Q: The target is a YbjN domain-containing protein: MAMVGLFWITETSVYVGAEPEGYGRSVRLTADGVEALGTDQRGSWAWVDVRALGVHCAPVRSGSRWMVGAAVSTVLDAALGGGEVPPVFEVHVEDEDGTTELDTYSAALHGYATFEYDLSVMLLQRFVTGIANVSVLLDWGRAHAVEGTPGREAREALLRQWMEA

The starting design is a 64-residue minibinder: GPEDLSDDDLLDAIFANAYLTLRYRRRYKRNIGSREAEAYFRAYMAYLRRFFEAVAEFERREAQ

Co-folded model of the target and the binder:
Amino acid sequence: MAMVGLFWITETSVYVGAEPEGYGRSVRLTADGVEALGTDQRGSWAWVDVRALGVHCAPVRSGSRWMVGAAVSTVLDAALGGGEVPPVFEVHVEDEDGTTELDTYSAALHGYATFEYDLSVMLLQRFVTGIANVSVLLDWGRAHAVEGTPGREAREALLRQWMEA
Amino acid sequence: GPEDLSDDDLLDAIFANAYLTLRYRRRYKRNIGSREAEAYFRAYMAYLRRFFEAVAEFERREAQ
């Protein structure tokens, strides 16, 4: 799997935020639309019916180096039997009936990088308008997700490339 | 390797690998006894190794 901006990309699937854990809440993107996952969060929207897609309360990091110590402590605490729950953020889906607020989990411990957050929000808007297509991300995931997360320059280049597809 | 990463890419690698370590540890623990458990454990160990390799490089740079 690879994490590119807000997108969690597997060989078969694309998520906004983390993929689901068990019956947990998540937001999946397909070639056909947006899917809400979770036992108490269900829904499906075709792209043609989506008027707007917004992201709210996603954690965005300033890039502080002191957070490395926090990350080490978190990993060690988990290895000793502790547990961590990632931050939750919201995806708002607007259609002709109104706005539905969906929950998802952050895939970036201690927040997403600002440039990736900004580019990802722009890309989501392009999926809504049809200028960009989720199938391009799905195709990339099929070919490359097994290789893991690309470096920052490659991630930025991918997000910019996908906006023009 | 992590030695070739910019400072920003090194930080990104640390945080991404930390998240993935925790995620695959949870998957492994929730699926003990399943067919998928061994694959989840191998993923957990791989991300944990990558995490500490990146942290070691970060600490080496801080000591300069």
């Amino acid at each position: 799997m690879a994490m590119v901006g807000l997108f969690w990309i597997t060989e078969t699937s694309v998520y906004v935020g983390a993929e689901p854990e068990g019956y947990g809440r998540s937001v999946r993107l397909t070639a056909d639309g947006v899917e809400a996952l979770g036992t108490d969060q269900r829904g499906s929207w075709a792209w043609v019916d989506v008027r707007a897609l917004g992201v709210h309360c996603a954690p965005v990091r300033s890039g502080s180096r002191w957070m490395v110590g926090a990350a080490v402590s978190t990993v060690l605490d988990a290895a000793l039997g502790g547990g961590e729950v990632p931050p939750v953020f919201e995806v708002h889906v607007e259609d002709e009936d109104g706005t539905t607020e969906l929950d998802t989990y952050s895939a970036a411990l201690h927040g997403y990088a600002t440039f990736e957050y900004d580019l990802s929000v722009m890309l989501l808007q392009r999926f809504v308008t049809g200028i960009a297509n989720v199938s391009v991300l799905l195709d990339w995931g099929r070919a490359h997700a097994v290789e893991g997360t690309p470096g920052r320059e490659a991630r930025e280049a991918l997000l910019r490339q996908w906006m023009e597809a | 390797g992590p030695e070739d990463l910019s400072d920003d890419d090194l930080l990104d690698a640390i945080f991404a690998n930390a998240y993935l370590t925790l995620r695959y540890r949870r998957r492994y623990k929730r699926n003990i006894g399943s067919r998928e458990a061994e694959a989840y454990f191998r993923a957990y160990m791989a991300y944990l190794r990558r995490f500490f390799e990146a942290v070691a490089e970060f600490e080496r740079r801080e000591a300069q």

How does it sit on the target?

A: It has two helices, but the prediction cannot place them reliably against the target. All structures and binding effects here are computed, so they are plausible estimates rather than measurements.

Q: Would you keep or drop the binder variant with R25I, Y47F and E62A?

A: Either way; predicted binding hardly shifts. Each helix loses a charge and the second also loses a hydroxyl, but the placement remains uncertain. The starting design stays.

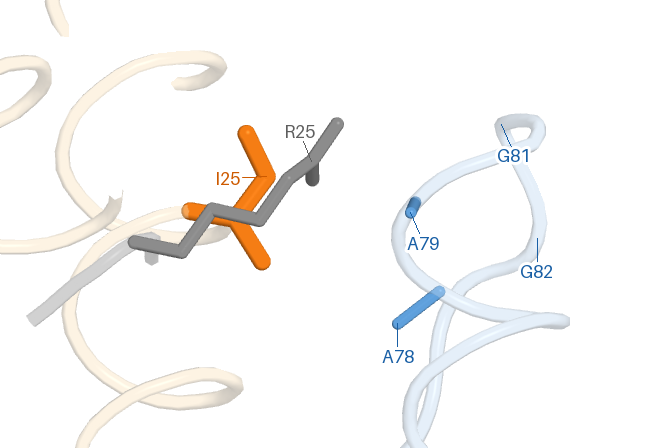
Binder R25I near target A78, A79 and G81, with the old side chain gray, the new one orange and target residues blue. Dashes in these pictures mark polar contacts in a single prediction; some don't hold up in repeat predictions, and the text doesn't count them.

Q: Does L11W with A18Q hurt or help?

A: Neither, by prediction. In the first helix, W11 lies against target R61, S64, R65, M67 and V68, while Q18 meets target A71, V75 and L109 and hydrogen-bonds to H110. These plausible contacts bring no clear advantage, so neither substitution is retained.

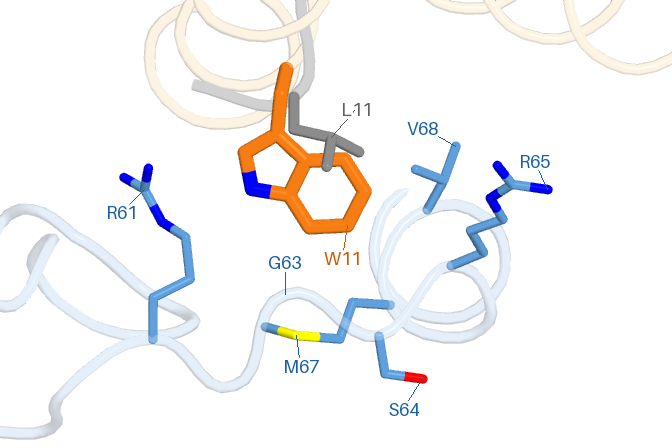
Binder L11W near target R61, S64, R65, M67 and V68.

Q: How does the F15S, Y19L and F58L variant compare with the best design so far?

A: It is predicted to bind more weakly. Removing three aromatic rings may cost useful packing surface, though neither design has a dependable interface to confirm that.

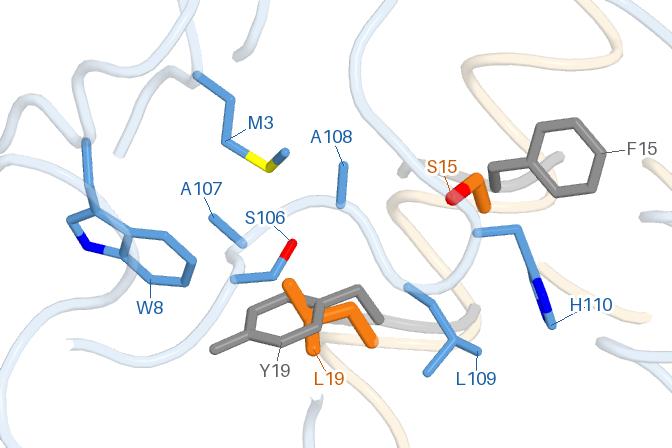
Binder Y19L and F15S near target W8, A107, L109 and H110.

Q: Is binding diminished with D8N, R23T and E62Q?

A: No, it is modelled as about the same. Three charged helix residues become neutral and polar without settling the binder's position, and the starting design stays.

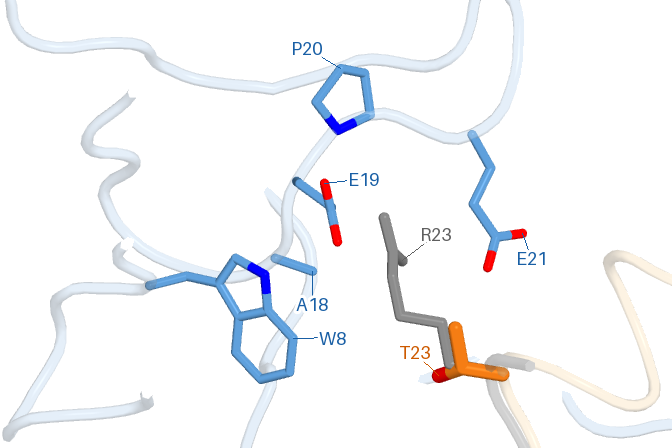
Binder R23T near target W8, E19 and E21.

Q: True or false: the I14K, R27P and F52W variant binds about as well as the best design so far?

A: False; predicted binding is worse. Proline may disturb the first helix, but added charge at 14 or bulk at 52 could also matter, and no reliable contacts distinguish them.

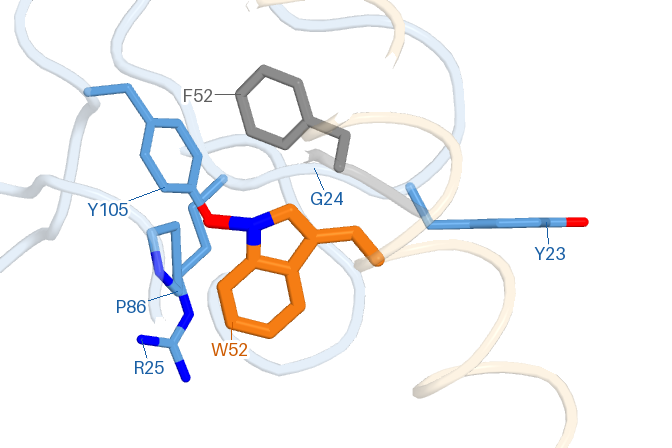
Binder F52W near target Y23, R25, P86 and Y105, with the old binder laid onto the new pose.

Q: What is the impact of L20Y, F52P and V55I?

A: Negative, the prediction suggests. The docking stays unresolved, but proline lacks the backbone hydrogen-bond donor a helix needs, so F52P may distort the second helix.

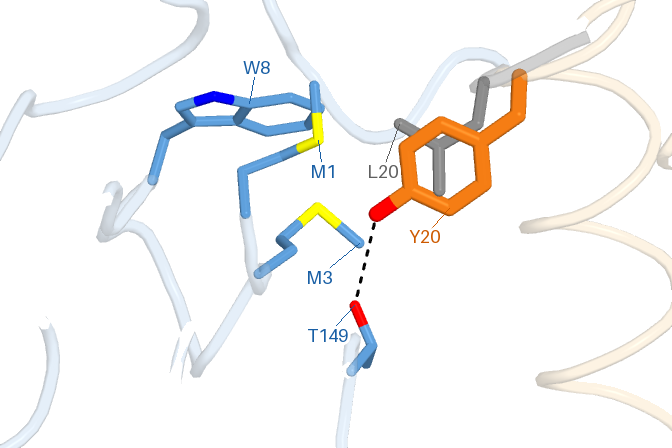
Binder L20Y near target M1, M3, W8 and T149.

Q: Would you keep or drop D9S, D12I and E62Q?

A: Drop them; predicted binding suffers. Three acidic groups disappear, two from early in the first helix. Lost charge attraction is possible, but there are no trustworthy contacts to compare.

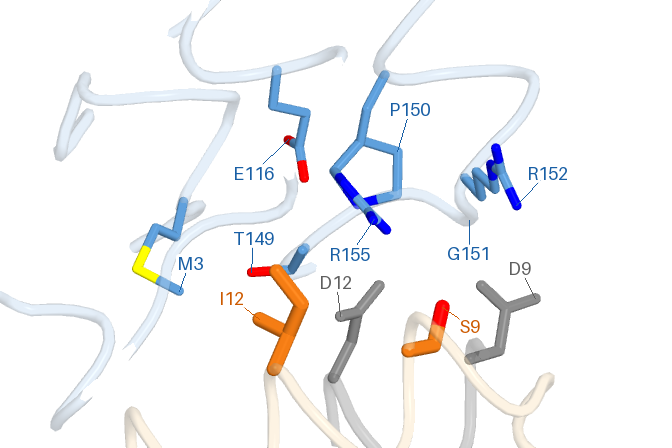
Binder D12I and D9S near target G151, R152 and R155.

Q: Does L20A with F51Y hurt or help?

A: It hurts predicted binding. The first helix loses hydrophobic bulk and the second gains a hydroxyl. With the placement still uncertain, the cause is unclear.

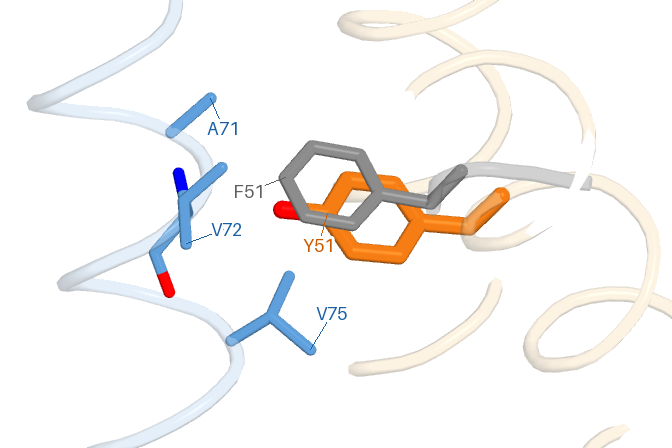
Binder F51Y near target A71, V72 and V75.

Q: How does the S6N, I14V and R49A variant compare?

A: It is predicted to bind more tightly and becomes the best design so far. The binder now has a defined position, with V14 in its first helix against target V68. Binder N6, in a loop, and A49, in the second helix, make no lasting target contact. The smaller valine may fit better against the target helix, but its effect is not isolated. All three carry forward.

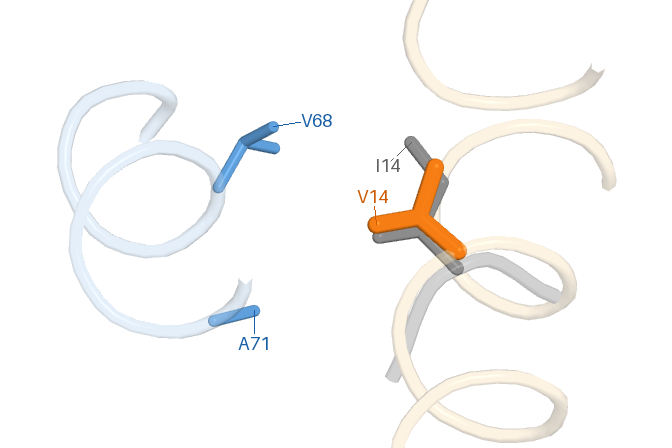
Binder I14V near target V68 and A71.

Q: Is binding diminished by adding R23M, E36A and F51H?

A: No; predicted binding is greatly enhanced, and all three carry forward. In the first helix, R23 touches target W8 and forms salt bridges with E19 and E21; M23 trades those bridges for nonpolar contact with target M1 and W8. In the second, H51 keeps phenylalanine's contacts with target A71 and V75 but loses V72. Binder position 36 has no steady partner before or after.

Elsewhere, binder L20, L22 and R26 gain contacts with target W8, T74 and E21, respectively. The first helix may therefore sit better overall, though no single substitution can take the credit.

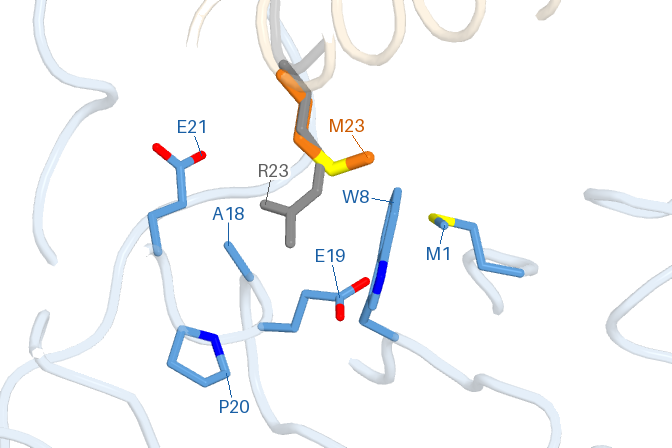
Binder R23M near target M1, W8, E19 and E21.

Q: True or false: adding R26M and F58L leaves binding about equal?

A: False; predicted binding is far worse, and the placement becomes unreliable. Binder R26 touches target P86 and forms a salt bridge with E21, which methionine cannot do. Binder F58 rests against target R65 and V68, a surface the smaller leucine may cover less well.

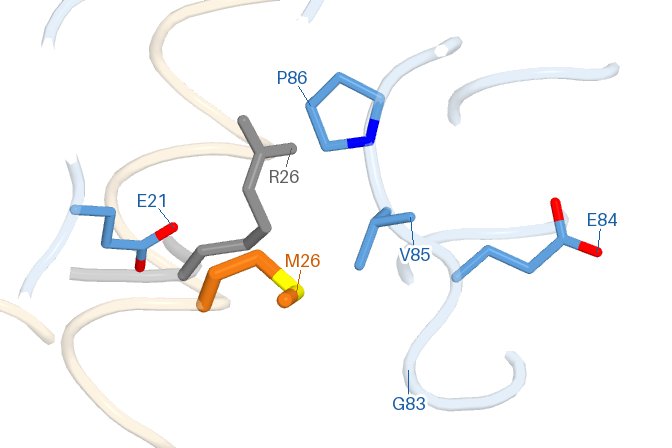
Binder R26M near target E21, E84 and P86.

Q: How would you describe the impact of Y19W, Y24W and R26N?

A: Strongly negative in the prediction, with no dependable docking left. Beforehand, binder Y19 fits against target W8 and A107, while Y24 only grazes target M1. Tryptophan may crowd the site at 19, and the short, neutral N26 cannot preserve the salt bridge to target E21.

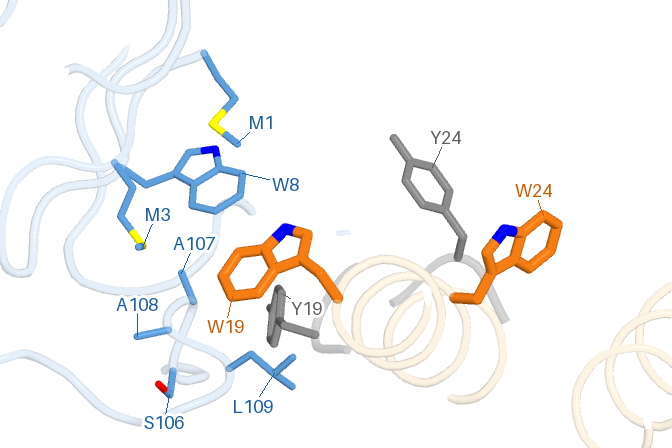
Binder Y19W and Y24W near target M1, W8 and A107.

Q: Would you keep or drop F15M with E62F?

A: Drop it; predicted binding suffers greatly. Binder M15 retains the ring's contacts with target M67, A71, L109 and H110 but loses V68. F62 gives up the salt bridge to target R65 and finds no steady replacement. Binder R26 and F52 also lose packing against target E21 and V72, respectively, suggesting a wider loosening.

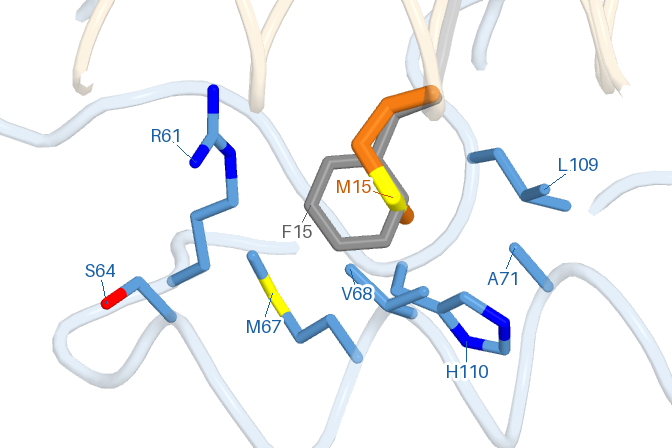
Binder F15M near target M67, V68, A71, L109 and H110.

Q: Do L22K, M23L and E62D hurt or help?

A: They hurt predicted binding badly, leaving the binder's position uncertain. Lysine puts a charge where binder L22 meets target T74. Branched leucine may fit target M1 and W8 less well than flexible methionine, and aspartate may be too short for the salt bridge to target R65.

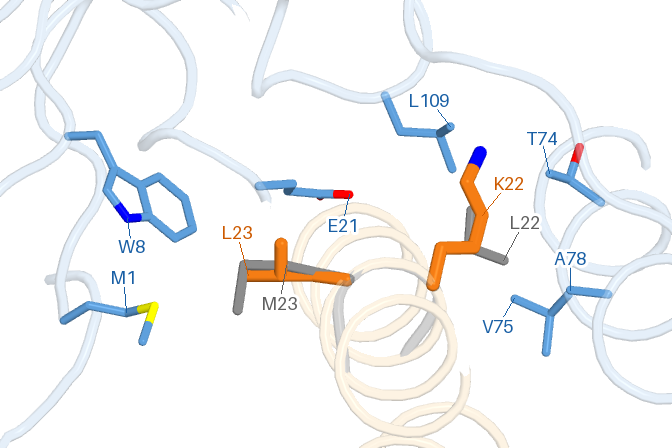
Binder L22K and M23L near target M1, W8 and T74, with the variant laid onto the earlier design's pose.

Q: How does the Y19K, R26F and F52M variant compare with the best design so far?

A: It is expected to bind far more weakly, and its contacts cannot be assigned reliably. It removes the ring at 19 that meets target W8 and A107, the charge at 26 that pairs with target E21, and the ring at 52 that covers target V72, V75 and L76. Any of these losses could contribute.

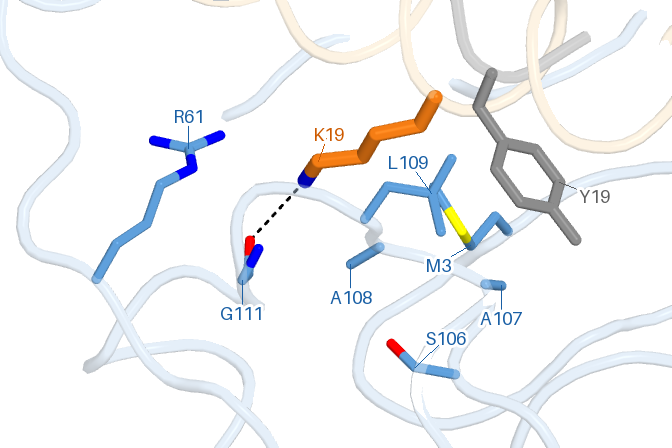
Binder Y19K near target M3, S106, A107 and L109.

Q: Is binding diminished with D7Q, R30P and E62Q?

A: Yes, sharply in the prediction, and the docking becomes unclear. Binder D7 has no regular partner, but R30 touches target E21 and E62 pairs with target R65. Proline may disrupt the first helix, while glutamine removes the pairing charge. E62Q also appears in an earlier neutral variant, but that comparison had no defined interface to lose.

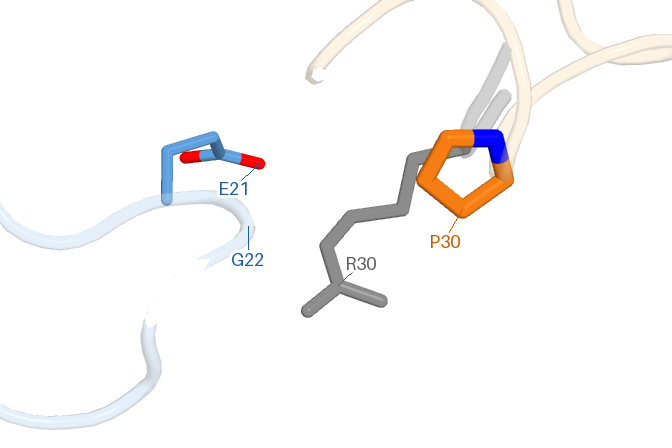
Binder R30P near target E21 and G22.

Q: True or false: the A16D and A18E variant binds about as well as the best design so far?

A: False; it is predicted to bind better, and both substitutions carry forward. Binder A18 only brushes target A71, V75 and L109, whereas E18 rests against them and hydrogen-bonds to target H110. Binder D16 makes light contact with target M3 and T149, where alanine has no steady partner, and binder Y19 gains target L109.

Glutamate's reach and polar tip plausibly suit this site. However, Q18 makes similar contacts in an earlier variant with no predicted gain, so charge, D16 or the surrounding sequence may matter too.

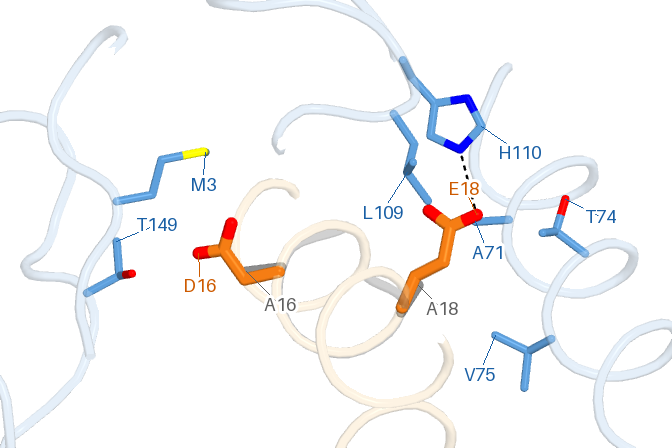
Binder A18E and A16D near target M3, A71, V75, L109, H110 and T149.

Q: What is the impact of D9Q, L11K and F58Y?

A: Strongly negative, as modelled, with no settled placement. Binder D9 touches target G151 and hydrogen-bonds to the backbone of R152, a geometry glutamine may not reproduce. Binder L11 lies against target S64 and R65, where lysine could be repelled. Y58 adds a hydroxyl to the ring that meets target R65 and V68.

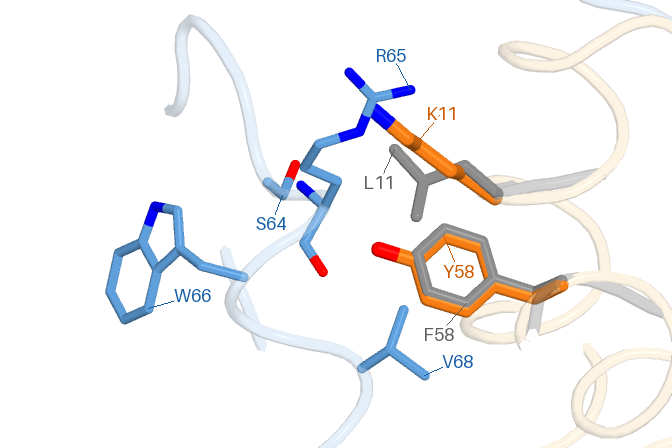
Binder L11K and F58Y near target S64, R65 and V68, with the variant laid onto the earlier design's pose.

Q: Would you keep or drop D9Y with V14M?

A: Drop it; predicted binding falls steeply and the placement becomes doubtful. Tyrosine probably cannot mimic binder D9's hydrogen bond to the target R152 backbone, and methionine may crowd target V68 where valine fits.

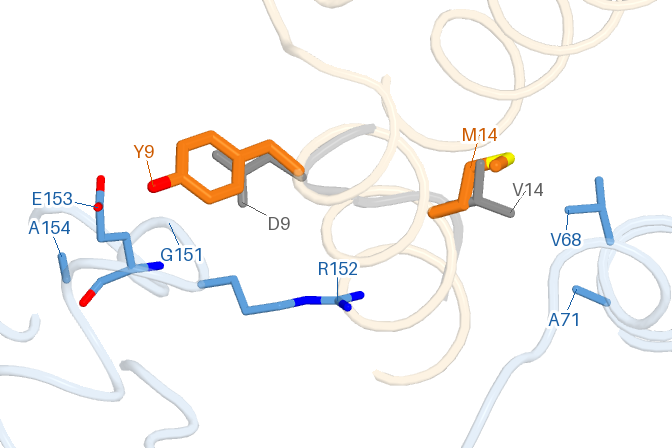
Binder D9Y and V14M near target V68, G151 and R152, with the variant laid onto the earlier design's pose.

Q: Which design is best overall?

A: The one carrying S6N, I14V, A16D, A18E, R23M, E36A, R49A and F51H: GPEDLNDDDLLDAVFDNEYLTLMYRRRYKRNIGSRAAEAYFRAYMAYLARHFEAVAEFERREAQ

It is predicted to bind far better than the starting design, with a confidently modelled interface.

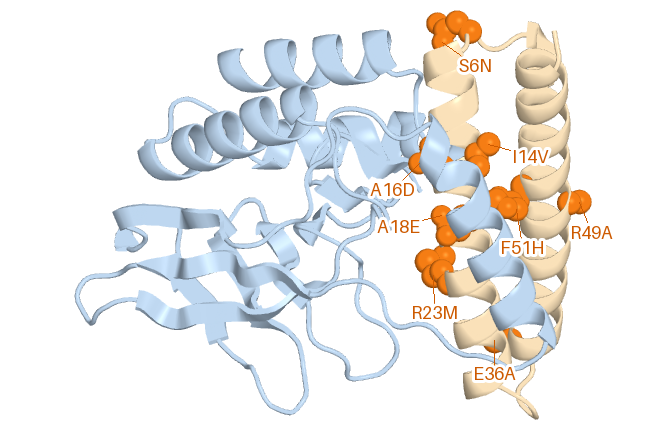
The final complex, with the target pale blue, the binder pale orange and side chains that differ from the start as orange spheres.

Q: What does this target want from a binder?

A: The predictions favor mostly nonpolar packing along the target helix from R65 to L76. The binder supplies L11, a compact V14, an aromatic F15 and L22 from its first helix, and H51, F52, V55 and F58 from its second. Binder Y19 and L20 cover target W8, M23 meets target M1, and E18 combines packing with a hydrogen bond to target H110.

Around that core, they favor complementary charges. Acidic binder D8 pairs with target R152, D12 with target R61, R152 and R155, and E62 with target R65, while D9 bonds to the target backbone. Basic binder R26 and R30 pair with target E21, and R27 with target E19. Not every salt bridge needs keeping, as R23M suggests.

The predictions discourage helix prolines, lysine at packing positions, replacing the rings at 15, 19, 52 and 58, and giving up D9, R26 or E62 once the interface forms. Because every variant combines substitutions, these preferences remain inferences about individual positions.